Target, a Coenzyme Q-binding protein COQ10 START domain-containing protein from Actinomycetota: MVDSASETELIAASAEKCFDVAIDVERYPEWAPDIKEALVRERDSQNRPVLVEYRASALGRSTHYTLKYDYANAPKQISWHLAQGDIMRSIDGSYKFEQSDTNTKVTYSLSVELIVPIPGFIKRRAEGRILHTLKELKARCES

Starting design, a 64-residue minibinder: PLSPEERIRYLLSLNPGGLPHYAYAILQATIAADTEGSEDERIERLVASAPPDRRDALRRFLRP

Folding the sequences together gives this model.
């Protein structure tokens, strides 16, 4: 079962700043509390990360996944997909950056699927769970 | 309120940082819905439903 979420936020920064922070993946462990390691395995000709290996950990539990980044629509959009993962079957995500004056509207999208089948009644109850998780993380970061 | 830098970082923590929370919530709900046997037996049934090359990783995730 694929579960998807999309959220938009207005950020008081230029689109260039948002983009630069987004691709500075090796620093994610310094401020993204669940990301414990971020290793760039491959870069493109502009030295941007293309293949990034992450280890994420929360609630005493760790998962490891490698994302492949796509810059075809840079700098207005960054997207990625799962290249290899331990418990995820798919991860697809994107950031879109739309600057207006001194602000940028950042839209993020994420679609995920686990490696195990989920019973139908759990699927119905879990619909939108990724969005709920994102909102809980947002509340934690804002507290 | 969050600074602009903090808001950018917050959004980025949702991708890919939310995956352990999401995975645990869904997997635990699936285990809780299984009414047969002990929790350990229910966990092992869920692990057995994964592709064989992913079972050890899933078990470690569920039993840290």
């Amino acid at each position: 079962m694929v579960d998807s979420a999309s959220e938009t936020e207005l950020i008081a920064a230029s689109a260039e700043k948002c983009f630069d922070v987004a691709i500075d993946v090796e620093r994610y462990p310094e401020w993204a509390p669940d990301i414990k390691e971020a290793l760039v395995r491959e870069r493109d000709s502009q030295n941007r990360p293309v293949l990034v290996e992450y280890r994420a950990s929360a609630l005493g539990r760790s998962t490891h996944y490698t994302l492949k980044y796509d810059y075809a629509n840079a700098p207005k959009q960054i997207s990625w997909h799962l290249a290899q993962g331990d418990i995820m079957r798919s991860i697809d995500g994107s950031y879109k950056f739309e600057q207006s004056d001194t602000n940028t509207k950042v839209t993020y999208s994420l679609s995920v699927e686990l490696i195990v089948p989920i019973p139908g009644f759990i699927k119905r109850r879990a619909e939108g769970r990724i969005l709920h998780t994102l909102k809980e993380l947002k509340a934690r970061c804002e507290s | 309120p969050l600074s602009p830098e903090e808001r950018i970082r917050y959004l980025l923590s949702l991708n890919p940082g939310g995956l352990p929370h999401y995975a645990y919530a869904i997997l635990q709900a699936t285990i809780a819905a299984d009414t047969e046997g002990s929790e350990d037996e229910r966990i092992e049934r869920l692990v057995a439903s994964a592709p064989p090359d992913r079972r050890d990783a899933l078990r470690r995730f569920l039993r840290p």

The site is broad and largely hydrophobic. Binder helix 1 starts against target Ile11, Val21 and Tyr95, helix 2 reaches Tyr65, Leu114 and Ile130, and helices 3 and 4 cover loops around Ile87 and Ile115. All structures and binding changes here are computed, and none is confirmed by measurement.

## Variant 1: Arg54→Tyr

Bearing Arg54→Tyr in helix 4, the binder is predicted to bind about as strongly as before. Tyrosine gives up a hydrogen bond to the target's Gly85 backbone but still lies against Asp86 and Ile115, suggesting that the bond is dispensable here. The start remains the working design.

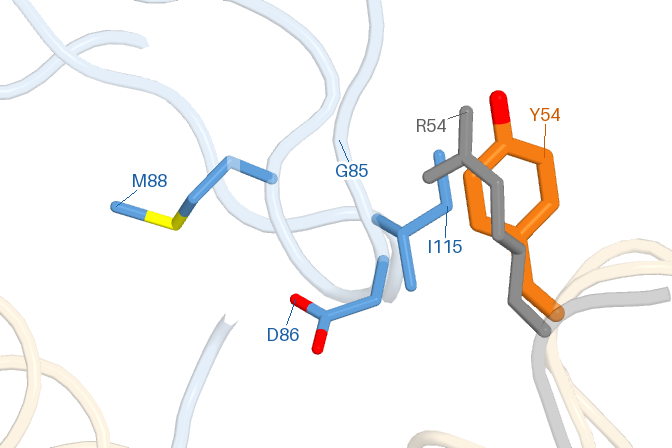
Arg54→Tyr near target Gly85, Asp86 and Ile115, with the old side chain gray, the new one orange and target residues blue. These views use one predicted model apiece and draw its polar contacts as dashes; the text follows the consensus of the predictions, so the two can differ.

## Variant 2: Leu11→Phe

Given Leu11→Phe in helix 1, the model expects improved binding. The ring keeps leucine's contacts with target Glu9, Ile11, Val106 and Tyr108 and also reaches Glu7 and Thr8, probably covering this surface more fully. This becomes the working design.

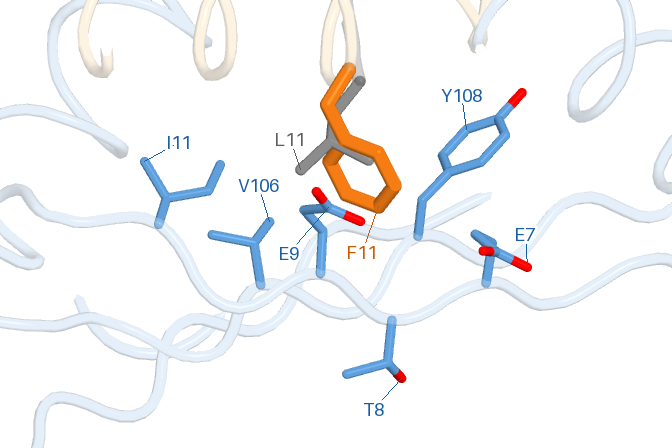
Leu11→Phe among target Glu7, Thr8, Glu9, Ile11, Val106 and Tyr108.

## Variant 3: Pro20→Val

As a result of Pro20→Val in helix 2, predicted affinity is neither gained nor lost. Both small nonpolar side chains rest on target Ala56, Ser57 and Ala58, and valine trades Thr63 for Arg61, apparently an even exchange. Proline stays.

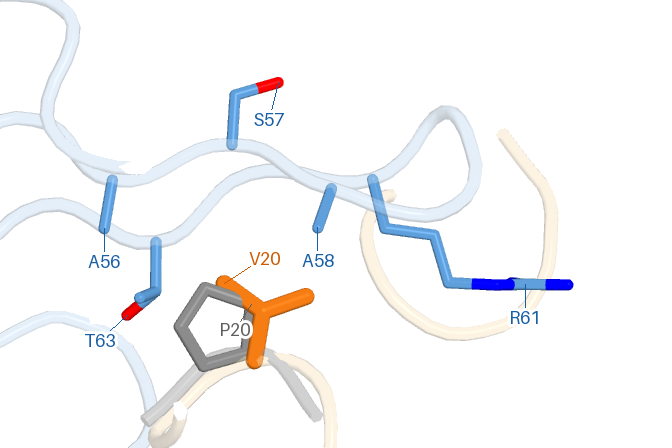
Pro20→Val beside target Ala56, Ser57, Ala58, Arg61 and Thr63.

## Variant 4: Leu27→Ala and Phe61→Val

With Leu27→Ala in helix 2 and Phe61→Val in helix 4, the binder is predicted to bind far less strongly, and the model cannot place it reliably. Leu27 normally meets target Leu114, while Phe61 spans target Arg61, Ser62, Thr63 and Ile87. Both substitutions remove hydrophobic bulk, and either could be responsible. Neither is kept.

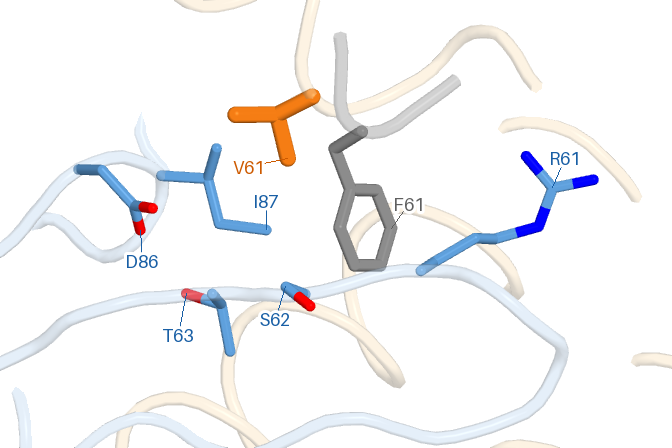
Phe61→Val laid onto the earlier pose, with target Arg61, Ser62, Thr63 and Ile87.

## Variant 5: Gly18→His

Given Gly18→His in the loop before helix 2, the model expects essentially unaltered binding. Glycine only grazes target Asp34, and histidine only brushes Ile130, Thr133 and Leu137, so the ring seems to find room without much grip. Glycine stays.

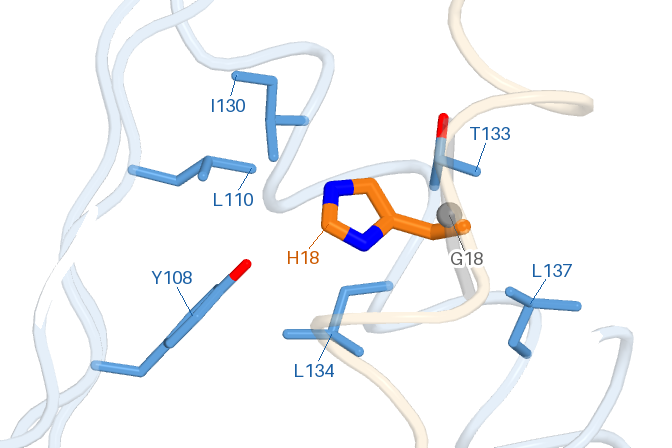
Gly18→His near target Ile130, Thr133 and Leu137.

## Variant 6: Leu14→Phe

Leu14→Phe, in the same loop, leaves predicted affinity about level. The backbone hydrogen bond to target Tyr108 and the contact with Leu134 persist. A new contact with target Lys138 may be offset by the loss of binder Arg7's salt bridge to target Glu142. Leucine stays.

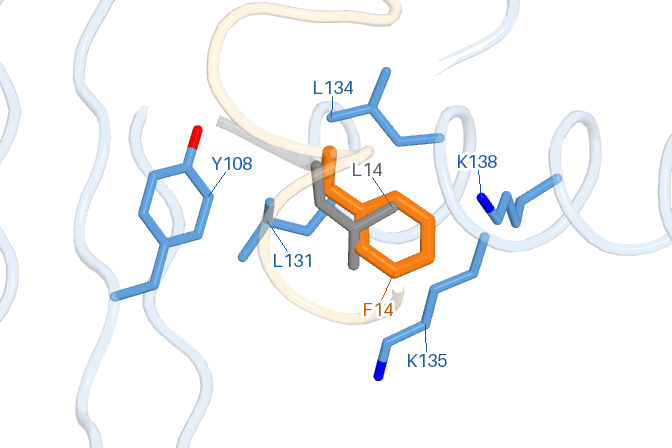
Leu14→Phe beside target Tyr108, Leu134 and Lys138.

## Variant 7: Leu58→Asn

Bearing Leu58→Asn in helix 4, the binder is predicted to bind much more weakly, with no dependable placement. Leucine sits against target Ile87 and Ile115. Those side chains offer an amide no hydrogen-bond partners, which likely makes asparagine costly to bury. Leucine is retained.

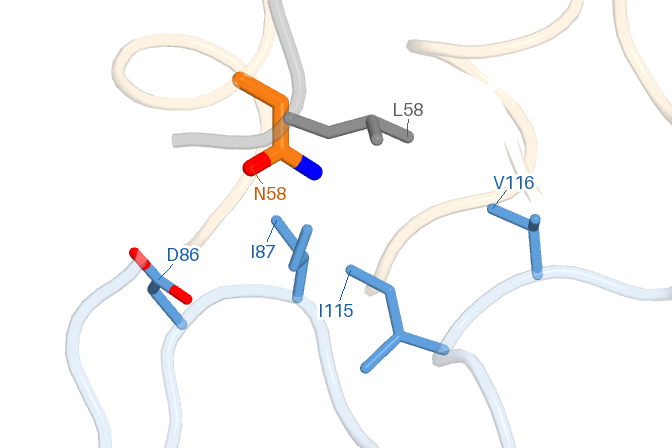
Leu58→Asn laid onto the earlier pose, with target Ile87 and Ile115.

## Variant 8: Pro1→Lys

Given Pro1→Lys at the N-terminus, expected binding hardly changes. Proline has only a glancing contact with target Glu142, and lysine finds no steady partner despite its complementary charge, perhaps because the chain end is mobile. The working design stands.

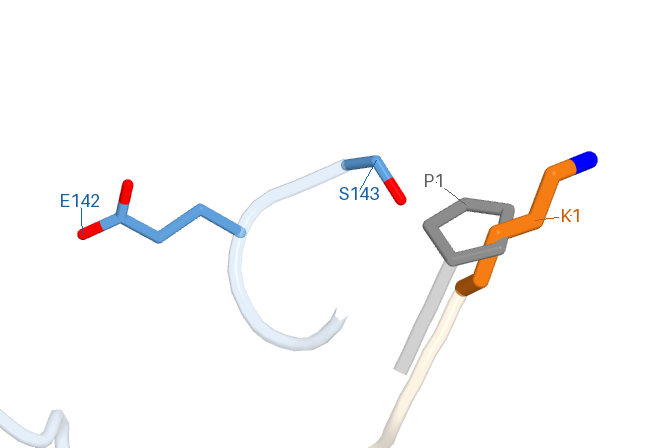
Pro1→Lys near target Glu142 and Ser143.

## Variant 9: Arg9→Val and Leu12→Tyr

As a result of Arg9→Val and Leu12→Tyr in helix 1, much predicted affinity is lost. Valine still touches target Trp31. Tyrosine keeps target Val21, Ala22 and Tyr95, adds Val106, and swaps a backbone hydrogen bond to Tyr95 for a bond to the Cys18 backbone. Crowding is possible, but the contacts do not explain so large a drop or separate the substitutions. Both are discarded.

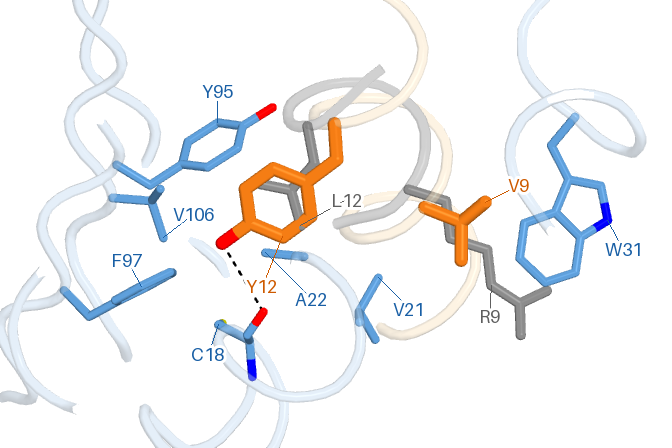
Leu12→Tyr and Arg9→Val with target Cys18, Val21, Ala22, Trp31 and Tyr95.

## Variant 10: Asn15→Pro and Ser49→Ala

Carrying Asn15→Pro in the loop after helix 1 and Ser49→Ala in helix 3, the binder is predicted to bind more strongly. Proline loses a hydrogen bond to target Tyr108 but still touches it, Trp80 and Tyr95, and adds Leu110. Alanine, like serine, rests on target Pro117. Both put nonpolar groups against nonpolar neighbours, and proline may stiffen the loop, though neither can be credited alone. Both enter the working design.

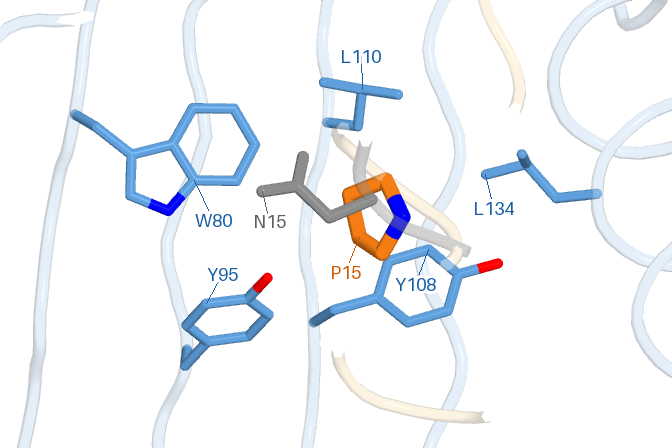
Asn15→Pro among target Trp80, Tyr95, Tyr108 and Leu110.

## Variant 11: Leu19→Val

Given Leu19→Val in helix 2, the model expects diminished binding. Valine retains target Tyr65 and Ile91 and adds Met88, but binder Phe11 loses target Glu7 and Thr8, and binder Leu12 loses target Ala22. The shorter, β-branched side chain may seat the binder less well. Leucine stays.

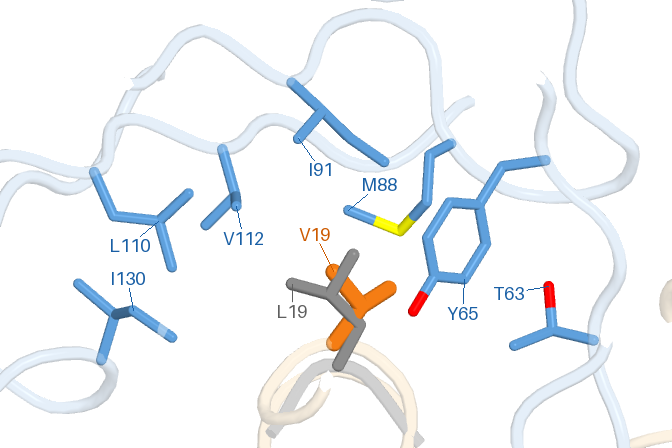
Leu19→Val among target Tyr65, Met88 and Ile91.

## Variant 12: Leu19→Ile and Arg54→Glu

With Leu19→Ile and Arg54→Glu, predicted affinity falls steeply and the binder's position becomes uncertain. Isoleucine, like valine, brings β-branching to the spot beside target Tyr65 and Ile91. Glutamate cannot replace arginine's hydrogen bonds to the target's Gly85 and Met88 backbone, and unlike the tolerated tyrosine it puts negative charge near target Asp86. Either could matter, and neither is kept.

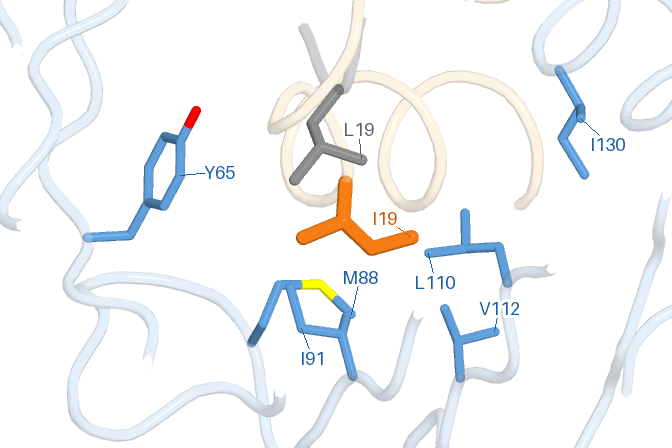
Leu19→Ile among target Tyr65, Met88 and Ile91.

## Variant 13: Ala50→Lys

Bearing Ala50→Lys in the loop after helix 3, the binder is predicted to bind far less strongly, without a trustworthy pose. Alanine lies against target Ile115, in a hydrophobic loop that probably offers a long, charged side chain neither room nor a partner. Alanine stays.

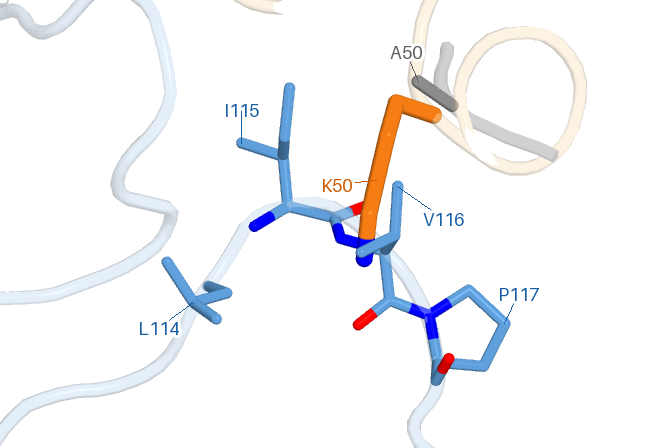
Ala50→Lys laid onto the earlier pose, with target Leu114, Ile115, Val116 and Pro117.

## Variant 14: Ile8→Ala and Phe11→Leu

Given Ile8→Ala and Phe11→Leu, the model expects weaker binding. Alanine keeps target Ile11 but loses Cys18 and Val21. Leucine keeps target Glu9 and gains a backbone hydrogen bond to Tyr95, but loses Glu7, Thr8, Val106 and Tyr108. Thinner packing along helix 1 is the likely cause, consistent with variant 2, though each substitution's share is unknown. Both are discarded.

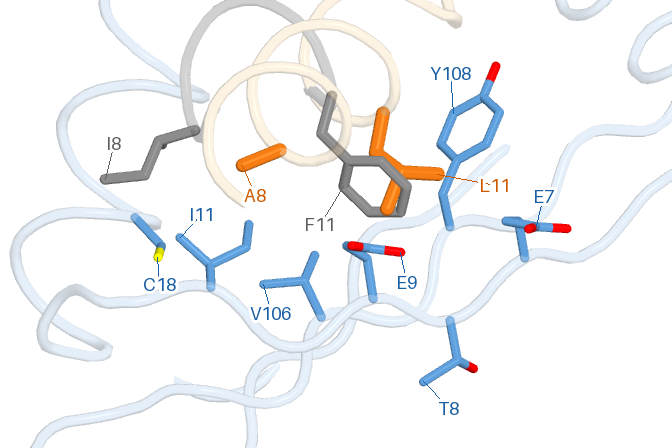
Phe11→Leu and Ile8→Ala with target Glu7, Thr8, Glu9, Ile11, Cys18 and Tyr108.

## Variant 15: His21→Leu and Ile26→Ala

As a result of His21→Leu and Ile26→Ala in helix 2, predicted affinity drops sharply. Leucine keeps target Ala58 and adds Leu59 but cannot make histidine's hydrogen bond to Asp34. Alanine scarcely reaches target Leu114, Ile118 and Ala126, which isoleucine covers. The lost bond, the lost packing or both may account for this. Neither substitution is kept.

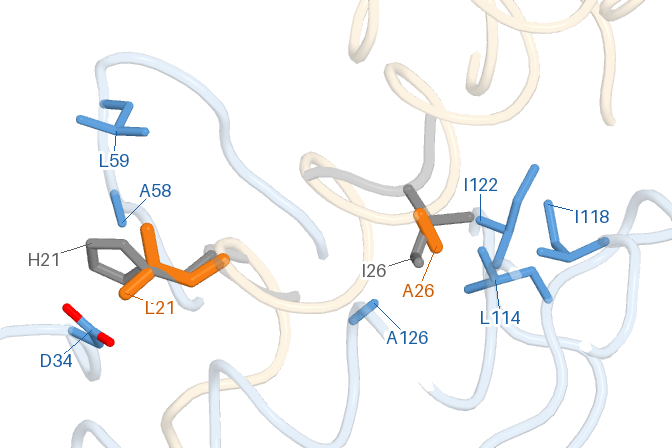
His21→Leu and Ile26→Ala with target Asp34, Ala58, Leu59, Leu114, Ile118 and Ala126.

## Variant 16: Pro20→Val

Bearing Pro20→Val, now alongside Pro15 and Ala49, the binder is predicted to bind more strongly. Valine again trades target Thr63 for Arg61, and this time its backbone hydrogen-bonds to target Asp34, plausibly through the amide hydrogen that proline lacks.

The pose also shifts. Binder Glu5 moves its salt bridge from target Lys17 to Arg125, binder Ile8 leaves target Ile11 and Val21, and binder Leu12 meets target Arg125 and Arg129. Since the same substitution is neutral in variant 3, the gain appears to depend on the surrounding sequence and pose. This becomes the working design.

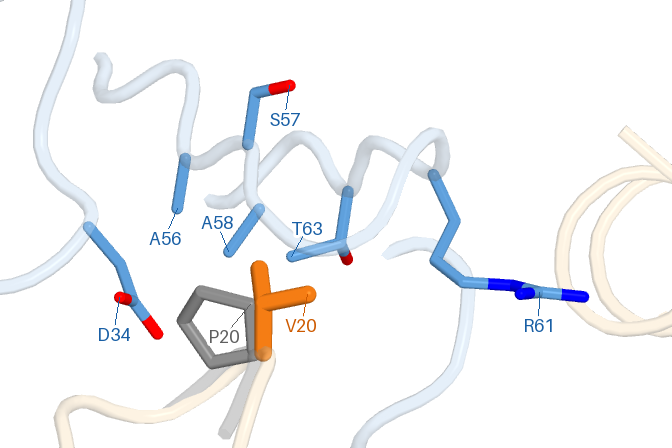
Pro20→Val beside target Asp34, Ala56, Ser57, Ala58 and Arg61.

## Variant 17: Gly18→Val

Given Gly18→Val, the model expects greatly diminished binding. Valine contacts target Ile130, Thr133, Leu134 and Leu137, but glycine's backbone hydrogen bond to Asp34 disappears. The pose shifts, and helix 1 loses its links to target Arg125 and Arg129. Histidine is tolerated here in the earlier pose, so the cost may reflect β-branching or the newer loop arrangement. Glycine stays.

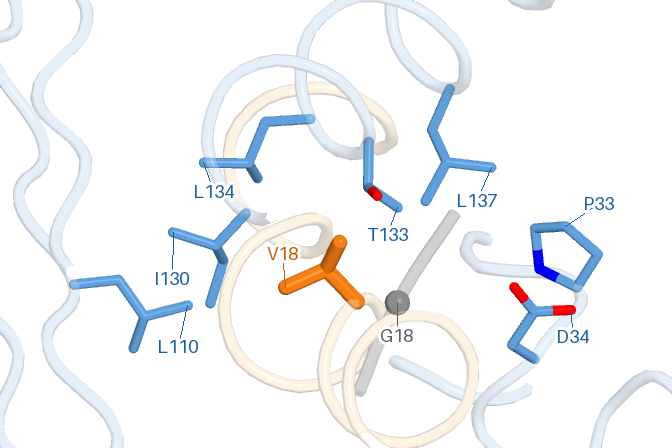
Gly18→Val near target Asp34, Ile130, Thr133, Leu134 and Leu137.

## Final design

Variant 16 is the best overall, combining Leu11→Phe, Asn15→Pro, Pro20→Val and Ser49→Ala: PLSPEERIRYFLSLPPGGLVHYAYAILQATIAADTEGSEDERIERLVAAAPPDRRDALRRFLRP

It is predicted to bind far better than the start, with a confidently modelled interface.

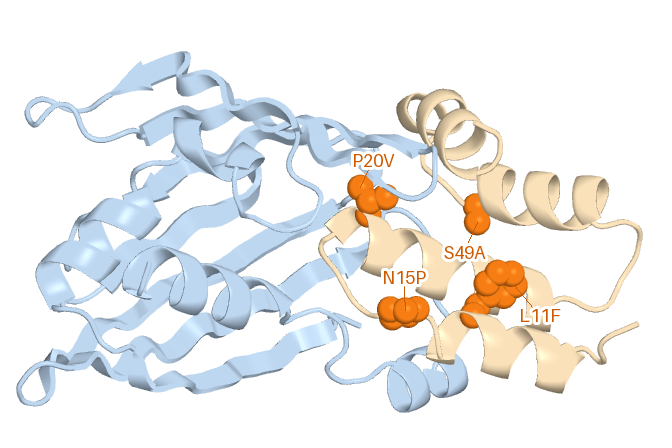
The final complex, with the target pale blue, the binder pale orange and side chains that differ from the start as orange spheres.

## What the target wants

The predictions favor a binder whose residues 18 to 21 offer backbone hydrogen bonds to target Asp34, with glycine at 18, leucine at 19, valine at 20 and histidine adding a side-chain bond at 21. They also favor close nonpolar packing: binder Ala50 on target Ile115, and binder Leu58 on target Ile87. Binder Ile26, Leu27 and Phe61 extend that packing over target Leu114, Ile118 and Ile87, although they are tested only in paired substitutions.

Helix 1 is less settled. In the final pose, binder Glu5 pairs with target Arg125 and binder Ile8 covers target Phe121 and Ile122. Phe11 and the Pro15/Ala49 pair improve predicted binding in the earlier pose, so their original contacts may not explain their final role.

The predictions argue against lysine at binder position 50, asparagine at 58, β-branching at 19 and, in the final pose, at 18, and against trimming large hydrophobic side chains. Added contacts alone do not ensure better predicted binding.